The target was the addiction module antidote protein of the HigA family, from bacteria.

Target sequence: MSRQNDRLNPVHPGDVLREDFIKPMGLSAYAVAKAIGATPIAISLICRGKRGVSAEMALKLGRLFNVSPELWIGIQADYDLEIARLHCEKRIERDVHPLAGLQTAAA

Starting nanobody, numbered sequentially along the chain: EVQLVESGGGLVQPGGSLRLSCAASGRDTDFAAMAWYRQAPGKGRELVAGIFSSGYRKYADSVKGRFTISRDNAKNTLYLQMNSLRPEDTAVYYCAARDSVIGYGPVFDPDYVDYWGQGTLVTVSS

Structure prediction before any mutation:
Amino acid sequence: MSRQNDRLNPVHPGDVLREDFIKPMGLSAYAVAKAIGATPIAISLICRGKRGVSAEMALKLGRLFNVSPELWIGIQADYDLEIARLHCEKRIERDVHPLAGLQTAAA
Amino acid sequence: EVQLVESGGGLVQPGGSLRLSCAASGRDTDFAAMAWYRQAPGKGRELVAGIFSSGYRKYADSVKGRFTISRDNAKNTLYLQMNSLRPEDTAVYYCAARDSVIGYGPVFDPDYVDYWGQGTLVTVSS
Repeated sequence: MSRQNDRLNPVHPGDVLREDFIKPMGLSAYAVAKAIGATPIAISLICRGKRGVSAEMALKLGRLFNVSPELWIGIQADYDLEIARLHCEKRIERDVHPLAGLQTAAA
Repeated sequence: EVQLVESGGGLVQPGGSLRLSCAASGRDTDFAAMAWYRQAPGKGRELVAGIFSSGYRKYADSVKGRFTISRDNAKNTLYLQMNSLRPEDTAVYYCAARDSVIGYGPVFDPDYVDYWGQGTLVTVSS
């Protein structure tokens, strides 16, 4: 295993937008914002990992890049869950318990 | 031109591990996305795991926690580490690549793959 802790960190939807879409196409945050009717600051914040991708933004980016909007929603959900695991999972497991008596809980 | 060659398949007992490799050769192997698919007898080809140039990884629910996809750009090689193998993992495993993540259709849809490997058989049997 040669990965650093930073490479093990969850991938933000903005990393995907920047590295897999914007950069390979020679675009800018400004060009993307103009194309979808968003502010350049909004796109810049997403690309820097400072803002998540909302459902409305997922629809816009999906339309612009001709990919399923579910791509963006899925990346956002994966990111949010991975962040929560890193910061909260042990505390939640300590403080919250499975409901007793659930018939399917043993699976 | 572009060729993807899988290796590392074989026969393994349940609970065992295998590591698949996919060597990419040819011009412009700077793929935007790569993935592993598998096809069991009588079934369609399904995504196992995919990886973007950004490092974003997506796994099928059936393999999460057991399989790890990785890419070595210096060697132009895609890997699939398969741990805790089960009989239902038995399939031909295919390496796939796309030149772009944009254009027509969903990113990991097999109908939009640009290049396929020949496949490598993985058999998980007691």

All structures and outcomes were computed rather than measured, with each change judged by how a structure prediction model rated the interface.

## Variant 1: F52L/S100N

We began with the starting nanobody as the template, meaning the best design so far. F52L shrank its CDR2 residue Phe52, which rested against target Val16, Asp20 and Leu71, while S100N changed a CDR3 serine with no lasting contact. The pair was predicted to be very harmful, and no reliable binding pose emerged. Losing the broad aromatic surface was a plausible cause, though neither mutation was tested alone.

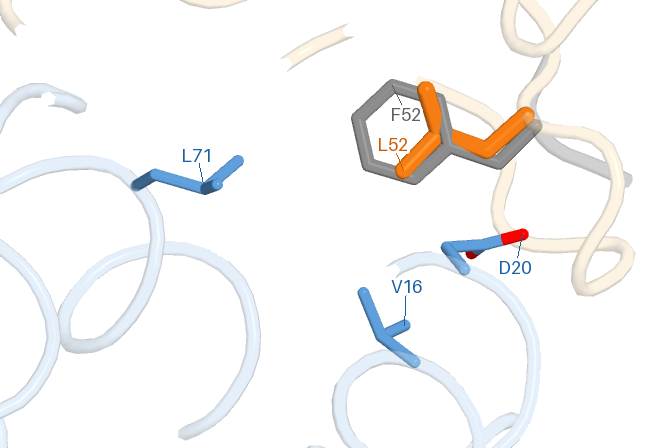
F52L overlaid on the template's pose, with the old side chain gray, the new one orange, and target Val16, Asp20 and Leu71 blue. Throughout, dashed lines are the polar contacts of just the one model drawn; the discussion ignores those that don't recur across predictions.

## Variant 2: S54N/I102F

Here both side chains grew. Binder Ser54 had touched target Val16 and hydrogen-bonded to Asp20, and binder Ile102 had lain against the target's hydrophobic Phe21, Met25 and Phe65. This was a far poorer predicted binder, which could not be placed with confidence. Either site may have lacked room.

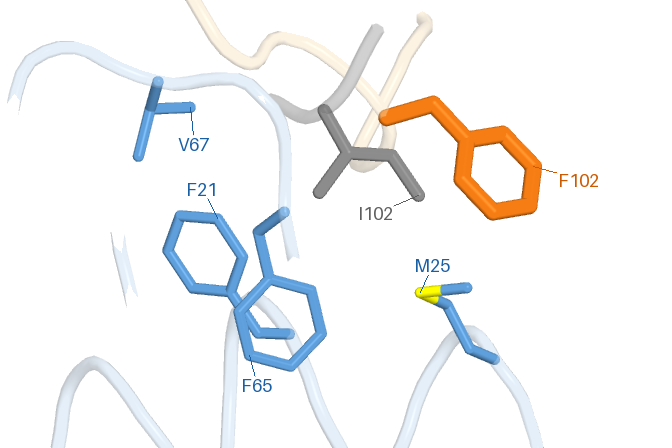
I102F on the template's pose, beside target Phe21, Met25 and Phe65.

## Variant 3: R57T/I102V

R57T removed a positive charge near the target's Arg7, and I102V trimmed the side chain facing target Phe21, Met25 and Phe65. Together they were predicted to diminish binding sharply. No convincing complex formed, so any relief of charge repulsion was apparently outweighed.

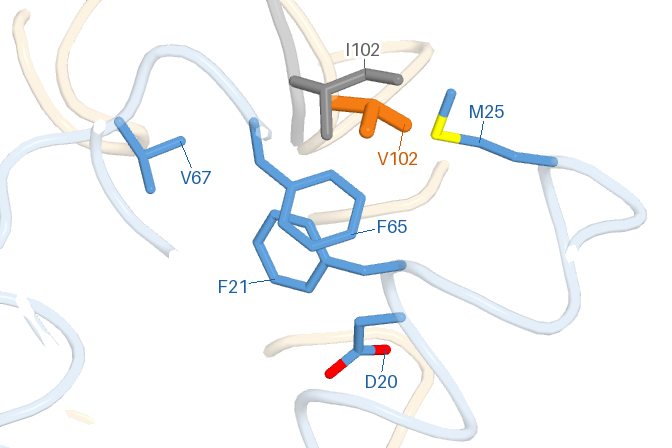
I102V on the template's pose, near target Phe21, Met25 and Phe65.

## Variant 4: Y56M/I102R

Binder Tyr56 lay across target Val11, Val16 and Ile75 and hydrogen-bonded to Asp78. It became methionine, while binder Ile102, on the patch around target Phe21, became arginine. The combination was predicted to be severely harmful and left the pose unresolved. Methionine lacks tyrosine's hydroxyl, and burying a charge among hydrophobic groups is costly, so both may have contributed.

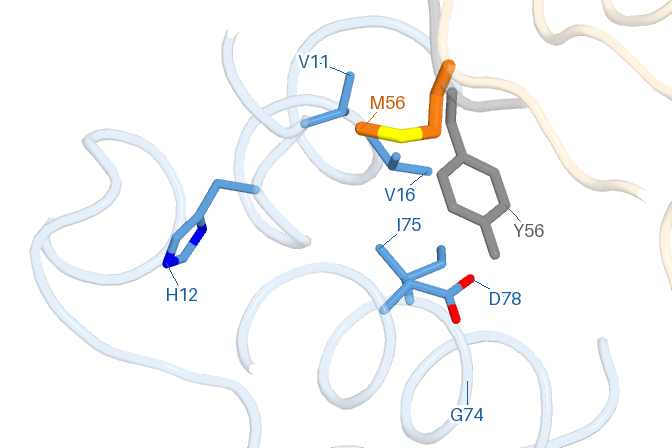
Y56M on the template's pose, among target Val11, Val16, Ile75 and Asp78.

## Variant 5: I102V/Y104A/V107P

All three mutations fell in CDR3, where Ile102 met the target's Phe21 patch, Tyr104 grazed target Asn66, and Val107 leaned on target Val67. They were predicted to boost binding, and the variant became the template.

Val102 kept target Phe21, Ala104 still brushed target Asn66, and Pro107 now rested on target Leu71. Proline restricts the backbone and might have steadied the loop, but the credit belonged to the set. Valine at 102 was evidently acceptable here, so variant 3 may have suffered from R57T or from its different loop context.

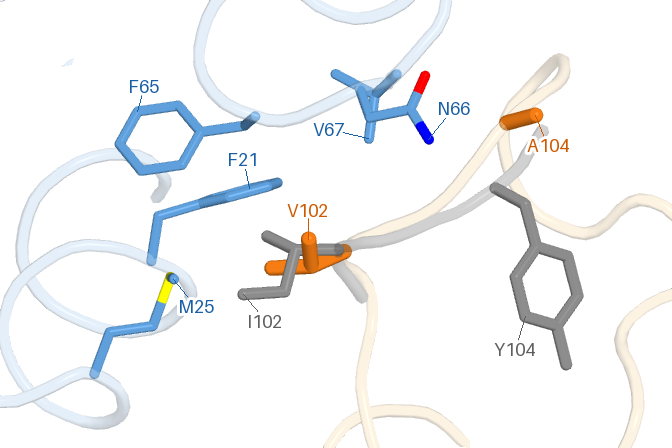
I102V and Y104A, with target Phe21, Met25, Phe65 and Asn66.

## Variant 6: A32N/R98L

In the binder's CDR1, Ala32 only just reached target Asp20, and in CDR3, Arg98 had no regular partner on the target. Replacing both gave a better predicted binder, which was carried forward as the template.

Asn32 lightly touched target Glu19, Asp20 and Pro24, Leu98 stayed off the target, and binder Val101 lost its contact with target Asp20. These contacts did not readily explain the gain.

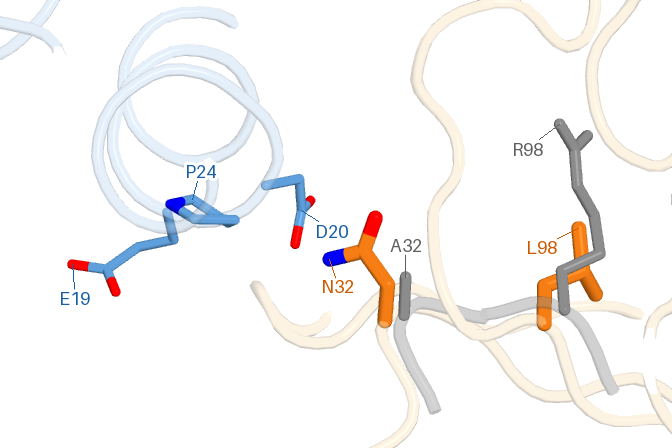
A32N and R98L, with target Glu19, Asp20 and Pro24.

## Variant 7: F52K/G103L

F52K put a charge where the ring had met target Val16, Asp20 and Leu71. G103L added bulk to a glycine whose backbone hydrogen-bonded to that of target Phe65. The two were predicted to diminish binding greatly, with no dependable pose. Lysine could in principle pair with aspartate, but probably suited the hydrophobic neighbours badly, and leucine may have disturbed the backbone pairing.

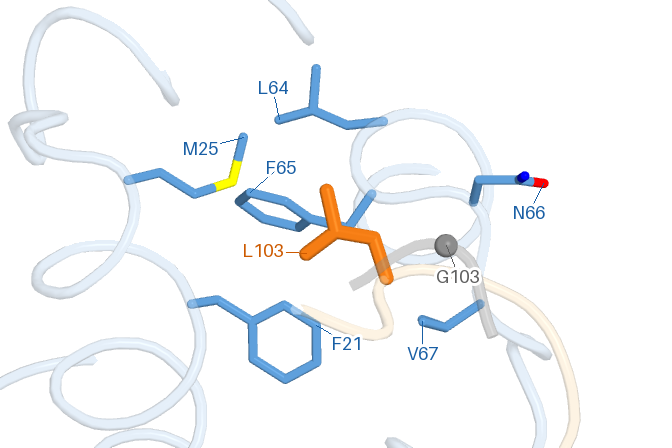
G103L on the template's pose, near target Phe65, Asn66 and Val67.

## Variant 8: N32H/Y56A/A104V

Two of these binder residues were peripheral: Asn32 near target Asp20, and Ala104 near target Asn66 and Val67. The third, Tyr56, covered target Val11, Val16 and Ile75 and bonded to Asp78. The result was a much poorer predicted binder with no settled position. Removing the tyrosine ring seemed the likeliest cause, because it had the most to lose.

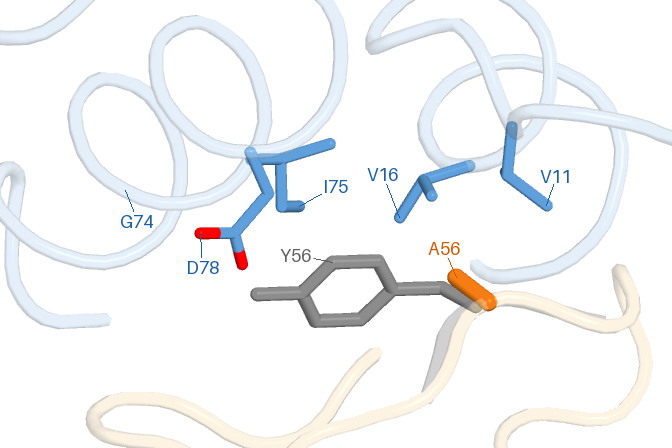
Y56A on the template's pose, facing target Val11, Val16, Ile75 and Asp78.

## Variant 9: R57H/G103S

In this template, binder Arg57 skimmed target Asp6, and binder Gly103 paired with the backbone of target Phe65. Mutating them was predicted to be harmful.

This time there was a pose to inspect. His57 made no lasting contact, and Ser103 bonded to the backbone of target Ser68 instead. Binder Gly105 lost its own bond to that serine, and binder Val102 left target Phe21. Even a small side chain at 103 may therefore have shifted the loop out of register.

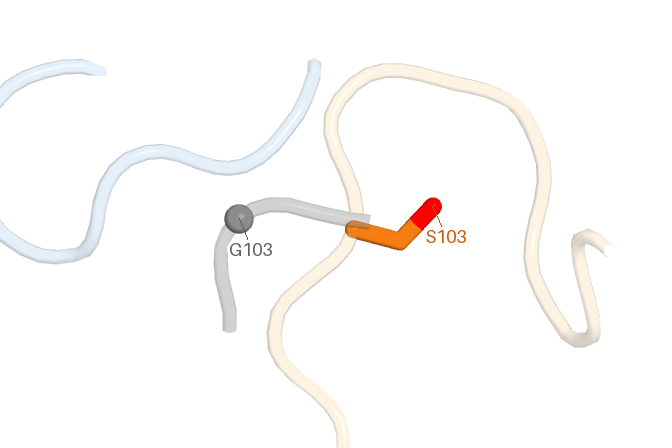
G103S, with the template laid onto the new pose and no target residue near enough to draw.

## Variant 10: N32M/S53K/P106D

Each binder loop received a mutation. Asn32 had brushed target Glu19, Asp20 and Pro24, Ser53 had made a backbone hydrogen bond to target Asp20, and Pro106 had grazed target Ser68. The set was predicted to be harmless, with no real gain, so the template stayed.

Met32 settled against target Asp20 and Pro24, while Asp106 had no stable contact. Lys53 preserved the hydrogen bond, presumably because a backbone bond can survive a change of side chain.

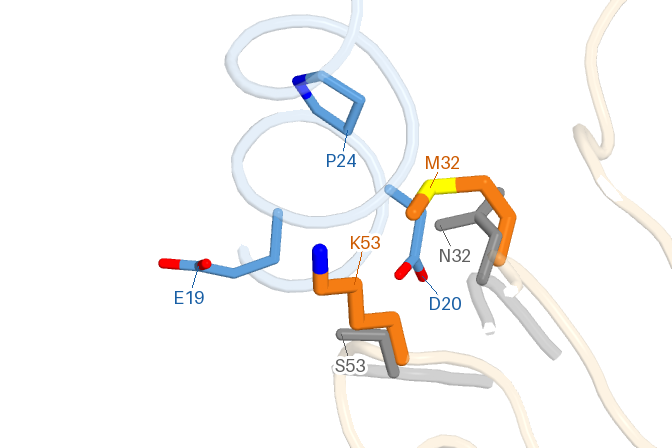
N32M and S53K beside target Glu19, Asp20 and Pro24.

## Variant 11: Y56N/R57I/V101L

These mutations replaced the binder's Tyr56, which spanned target Val11, Val16, Ile75 and Asp78, its Arg57, at the edge of target Asp6, and its Val101, on target Phe21. They were predicted to be highly harmful, and the docking was uncertain. Asparagine can hydrogen-bond, but it probably lacked tyrosine's reach and surface. The other two mutations could have added to the loss.

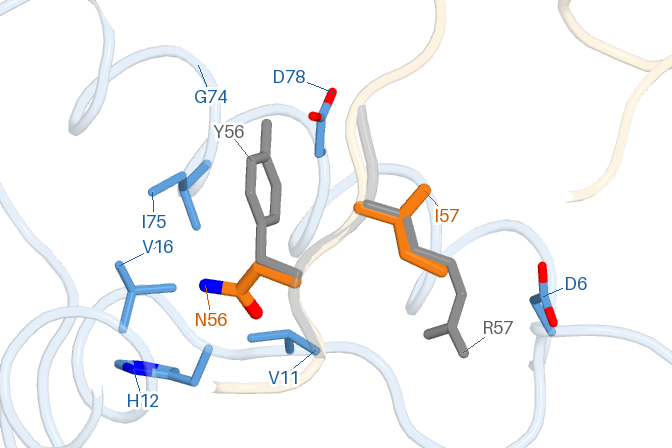
Y56N and R57I on the template's pose, with target Asp6, Val11, Ile75 and Asp78.

## Variant 12: G55A/R57G/Y59R

Within CDR2, Gly55 made glancing contact with target Val11, Arg57 did the same with target Asp6, and Tyr59 had no consistent partner. Changing all three was predicted to diminish binding drastically, leaving no trustworthy pose. Such faint contacts could hardly account for that, which suggested a change in the loop's shape.

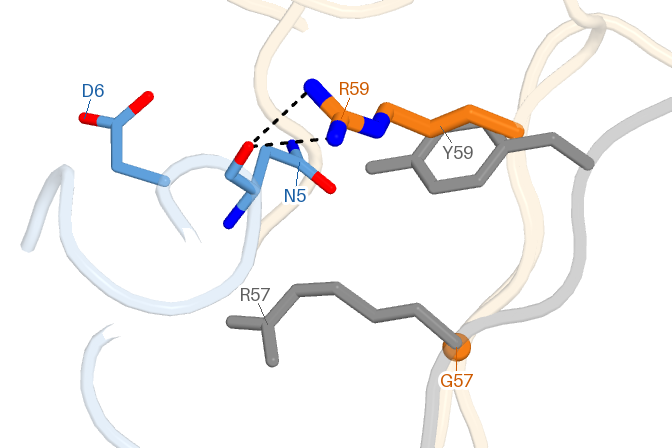
R57G and Y59R, with target Asn5 and Asp6.

## Variant 13: G55S

What about binder Gly55 alone, with its light touch on target Val11? Serine there made a far poorer predicted binder, with no clear placement. Here the loss could be assigned to a single mutation. Glycine adopts backbone angles that other residues resist, so the loop probably needed either that freedom or the empty space.

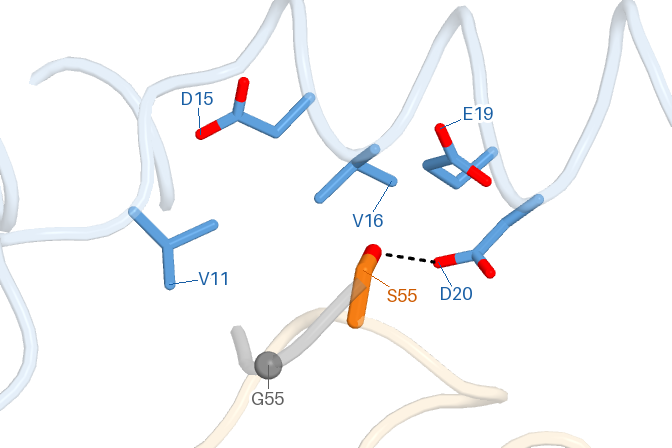
G55S near target Val11, Asp15 and Val16.

## Variant 14: S54D/Y56W/Y59T

S54D changed a hydrogen-bond partner of target Asp20, Y56W enlarged the ring bonded to target Asp78, and Y59T altered a residue without steady contact. The trio was predicted to be very harmful, and no firm pose was found. Aspartate may have been repelled by the target's Glu19 and Asp20, and tryptophan, although aromatic, could not supply tyrosine's hydroxyl.

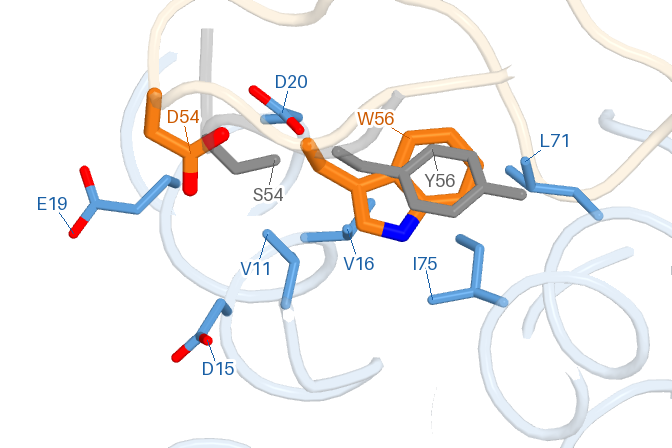
S54D and Y56W on the template's pose, with target Val16, Glu19, Asp20 and Ile75.

## Variant 15: G55I/R57Y

Isoleucine and tyrosine replaced binder Gly55 and Arg57, which had skimmed target Val11 and Asp6 respectively. They were predicted to diminish binding steeply, and the complex was poorly defined. This fitted a need for glycine at 55, though a cost from Tyr57 could not be excluded.

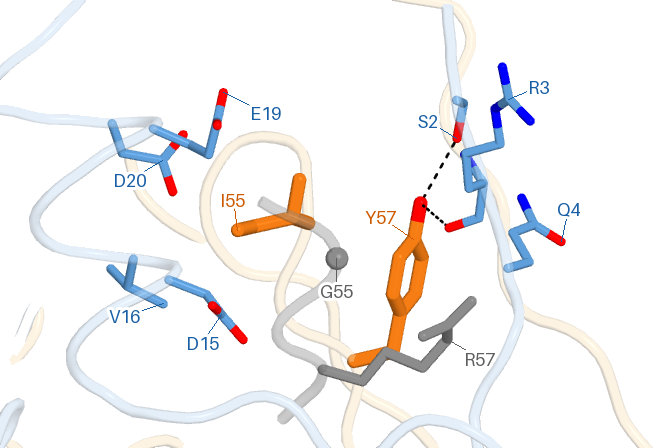
G55I and R57Y, with target Arg3, Gln4, Asp15 and Val16.

## Variant 16: S53Y/Y56W/G105D

All three original binder residues made hydrogen bonds: Ser53 through its backbone to target Asp20, Tyr56 to target Asp78, and Gly105 to the backbone of target Ser68. The variant was a much poorer predicted binder and lacked a credible pose. It shared Y56W with variant 14, which cast suspicion on tryptophan, but bulk at 53 or the loss of glycine could also have mattered.

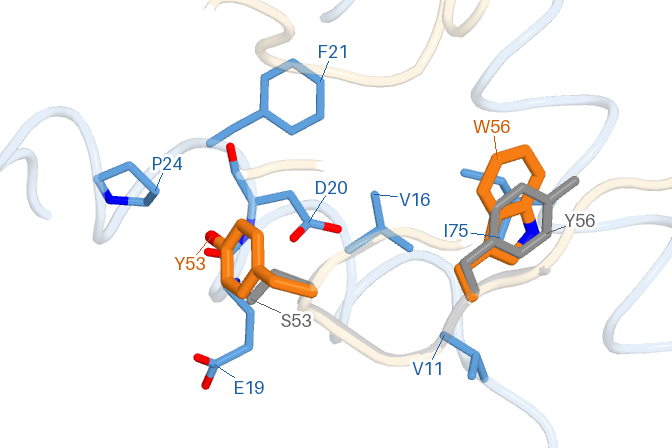
Y56W and S53Y on the template's pose, near target Val11, Val16, Asp20 and Pro24.

## Variant 17: F52L/G55D

Leucine again replaced binder Phe52 against target Val16, Asp20 and Leu71, now joined by aspartate in place of the glycine beside target Val11. The pair was predicted to be strongly harmful, with no reliable arrangement. Losing Gly55 might have been enough, so this told us little more about the leucine.

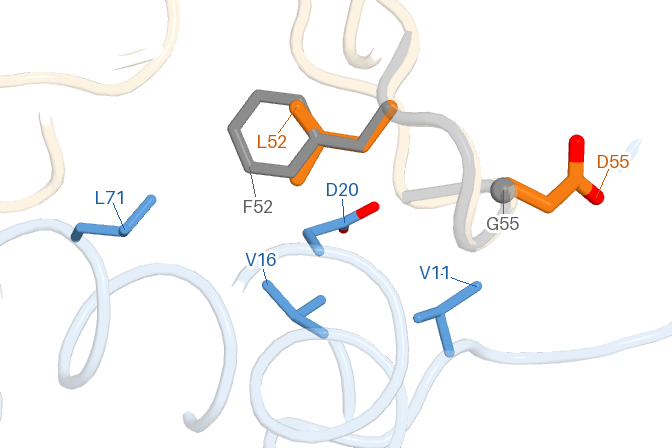
F52L and G55D on the template's pose, with target Val11, Val16, Asp20 and Leu71.

## Variant 18: S54Q/G103L

Two small binder residues were enlarged: Ser54, bonded to target Asp20, and Gly103, paired with target Phe65. This was predicted to diminish binding severely, and the new contacts could not be established. As with the other replacements at these positions, added bulk may have prevented the close approach that hydrogen bonds require.

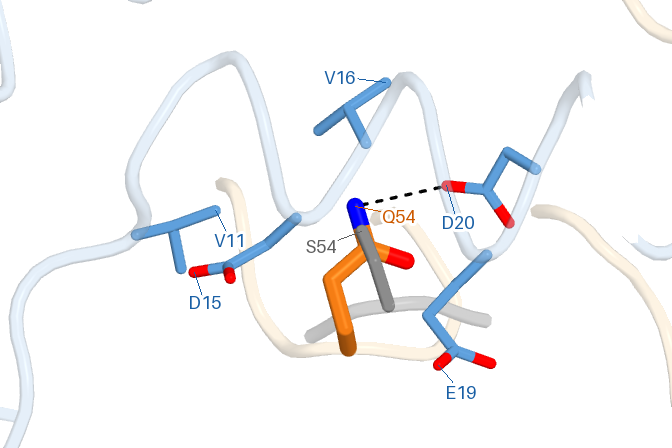
S54Q near target Val16, Glu19 and Asp20.

## Variant 19: P106D

P106D, previously part of variant 10, now came alone, replacing the CDR3 proline that grazed target Ser68. It was predicted to be helpful, and the variant became the template.

Asp106 itself held no steady contact. However, binder Gly105 now bonded to the backbone of target Asn66 as well as Ser68, so removing proline may have let the loop settle better. The other mutations in variant 10 had perhaps masked this benefit.

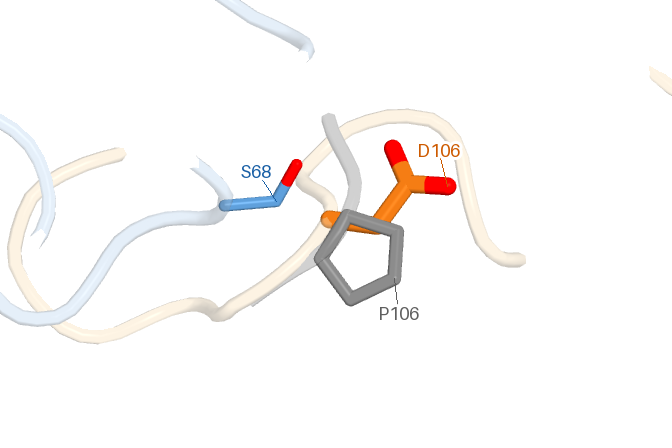
P106D beside target Ser68.

## What the predictions favored

Variant 19 was the best design overall, carrying A32N/R98L/I102V/Y104A/P106D/V107P. It was a far better predicted binder than the start, although confidence in its interface was moderate.

Final sequence: EVQLVESGGGLVQPGGSLRLSCAASGRDTDFNAMAWYRQAPGKGRELVAGIFSSGYRKYADSVKGRFTISRDNAKNTLYLQMNSLRPEDTAVYYCAALDSVVGAGDPFDPDYVDYWGQGTLVTVSS

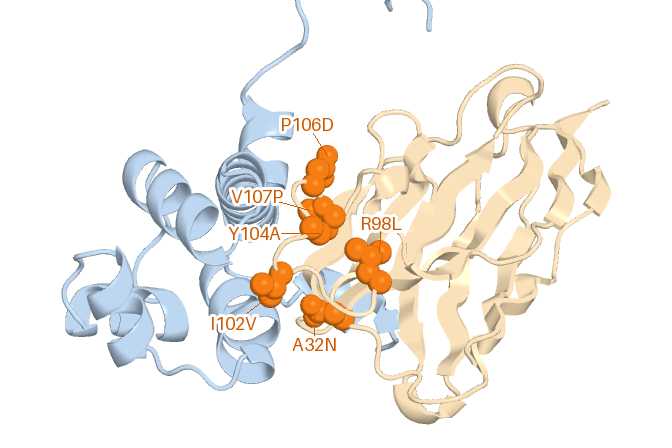
The final complex, with the target pale blue, the binder pale orange, and side chains that differ from the start as orange spheres.

So what did this target want? In the binder's CDR2, the predictions favored keeping the original chemistry: aromatic Phe52 on target Val16 and Leu71, small polar Ser54 at target Asp20, and Tyr56 covering target Val11, Val16 and Ile75 while bonding to Asp78. Position 53 bonded through its backbone and tolerated lysine in one combination.

In CDR3, they favored compact hydrophobic residues, with Val101 and Val102 on the target's Phe21 patch and Pro107 on target Leu71. Glycines at 103 and 105 paired with the target backbone at Phe65, Asn66 and Ser68, and aspartate was preferred to proline at 106.

The clearest thing to avoid was a side chain at binder position 55. With less certainty, because those mutations came in groups, the predictions also argued against replacing Phe52 or Tyr56, enlarging Ser54 or Gly103, and putting a bulky or charged residue at 102.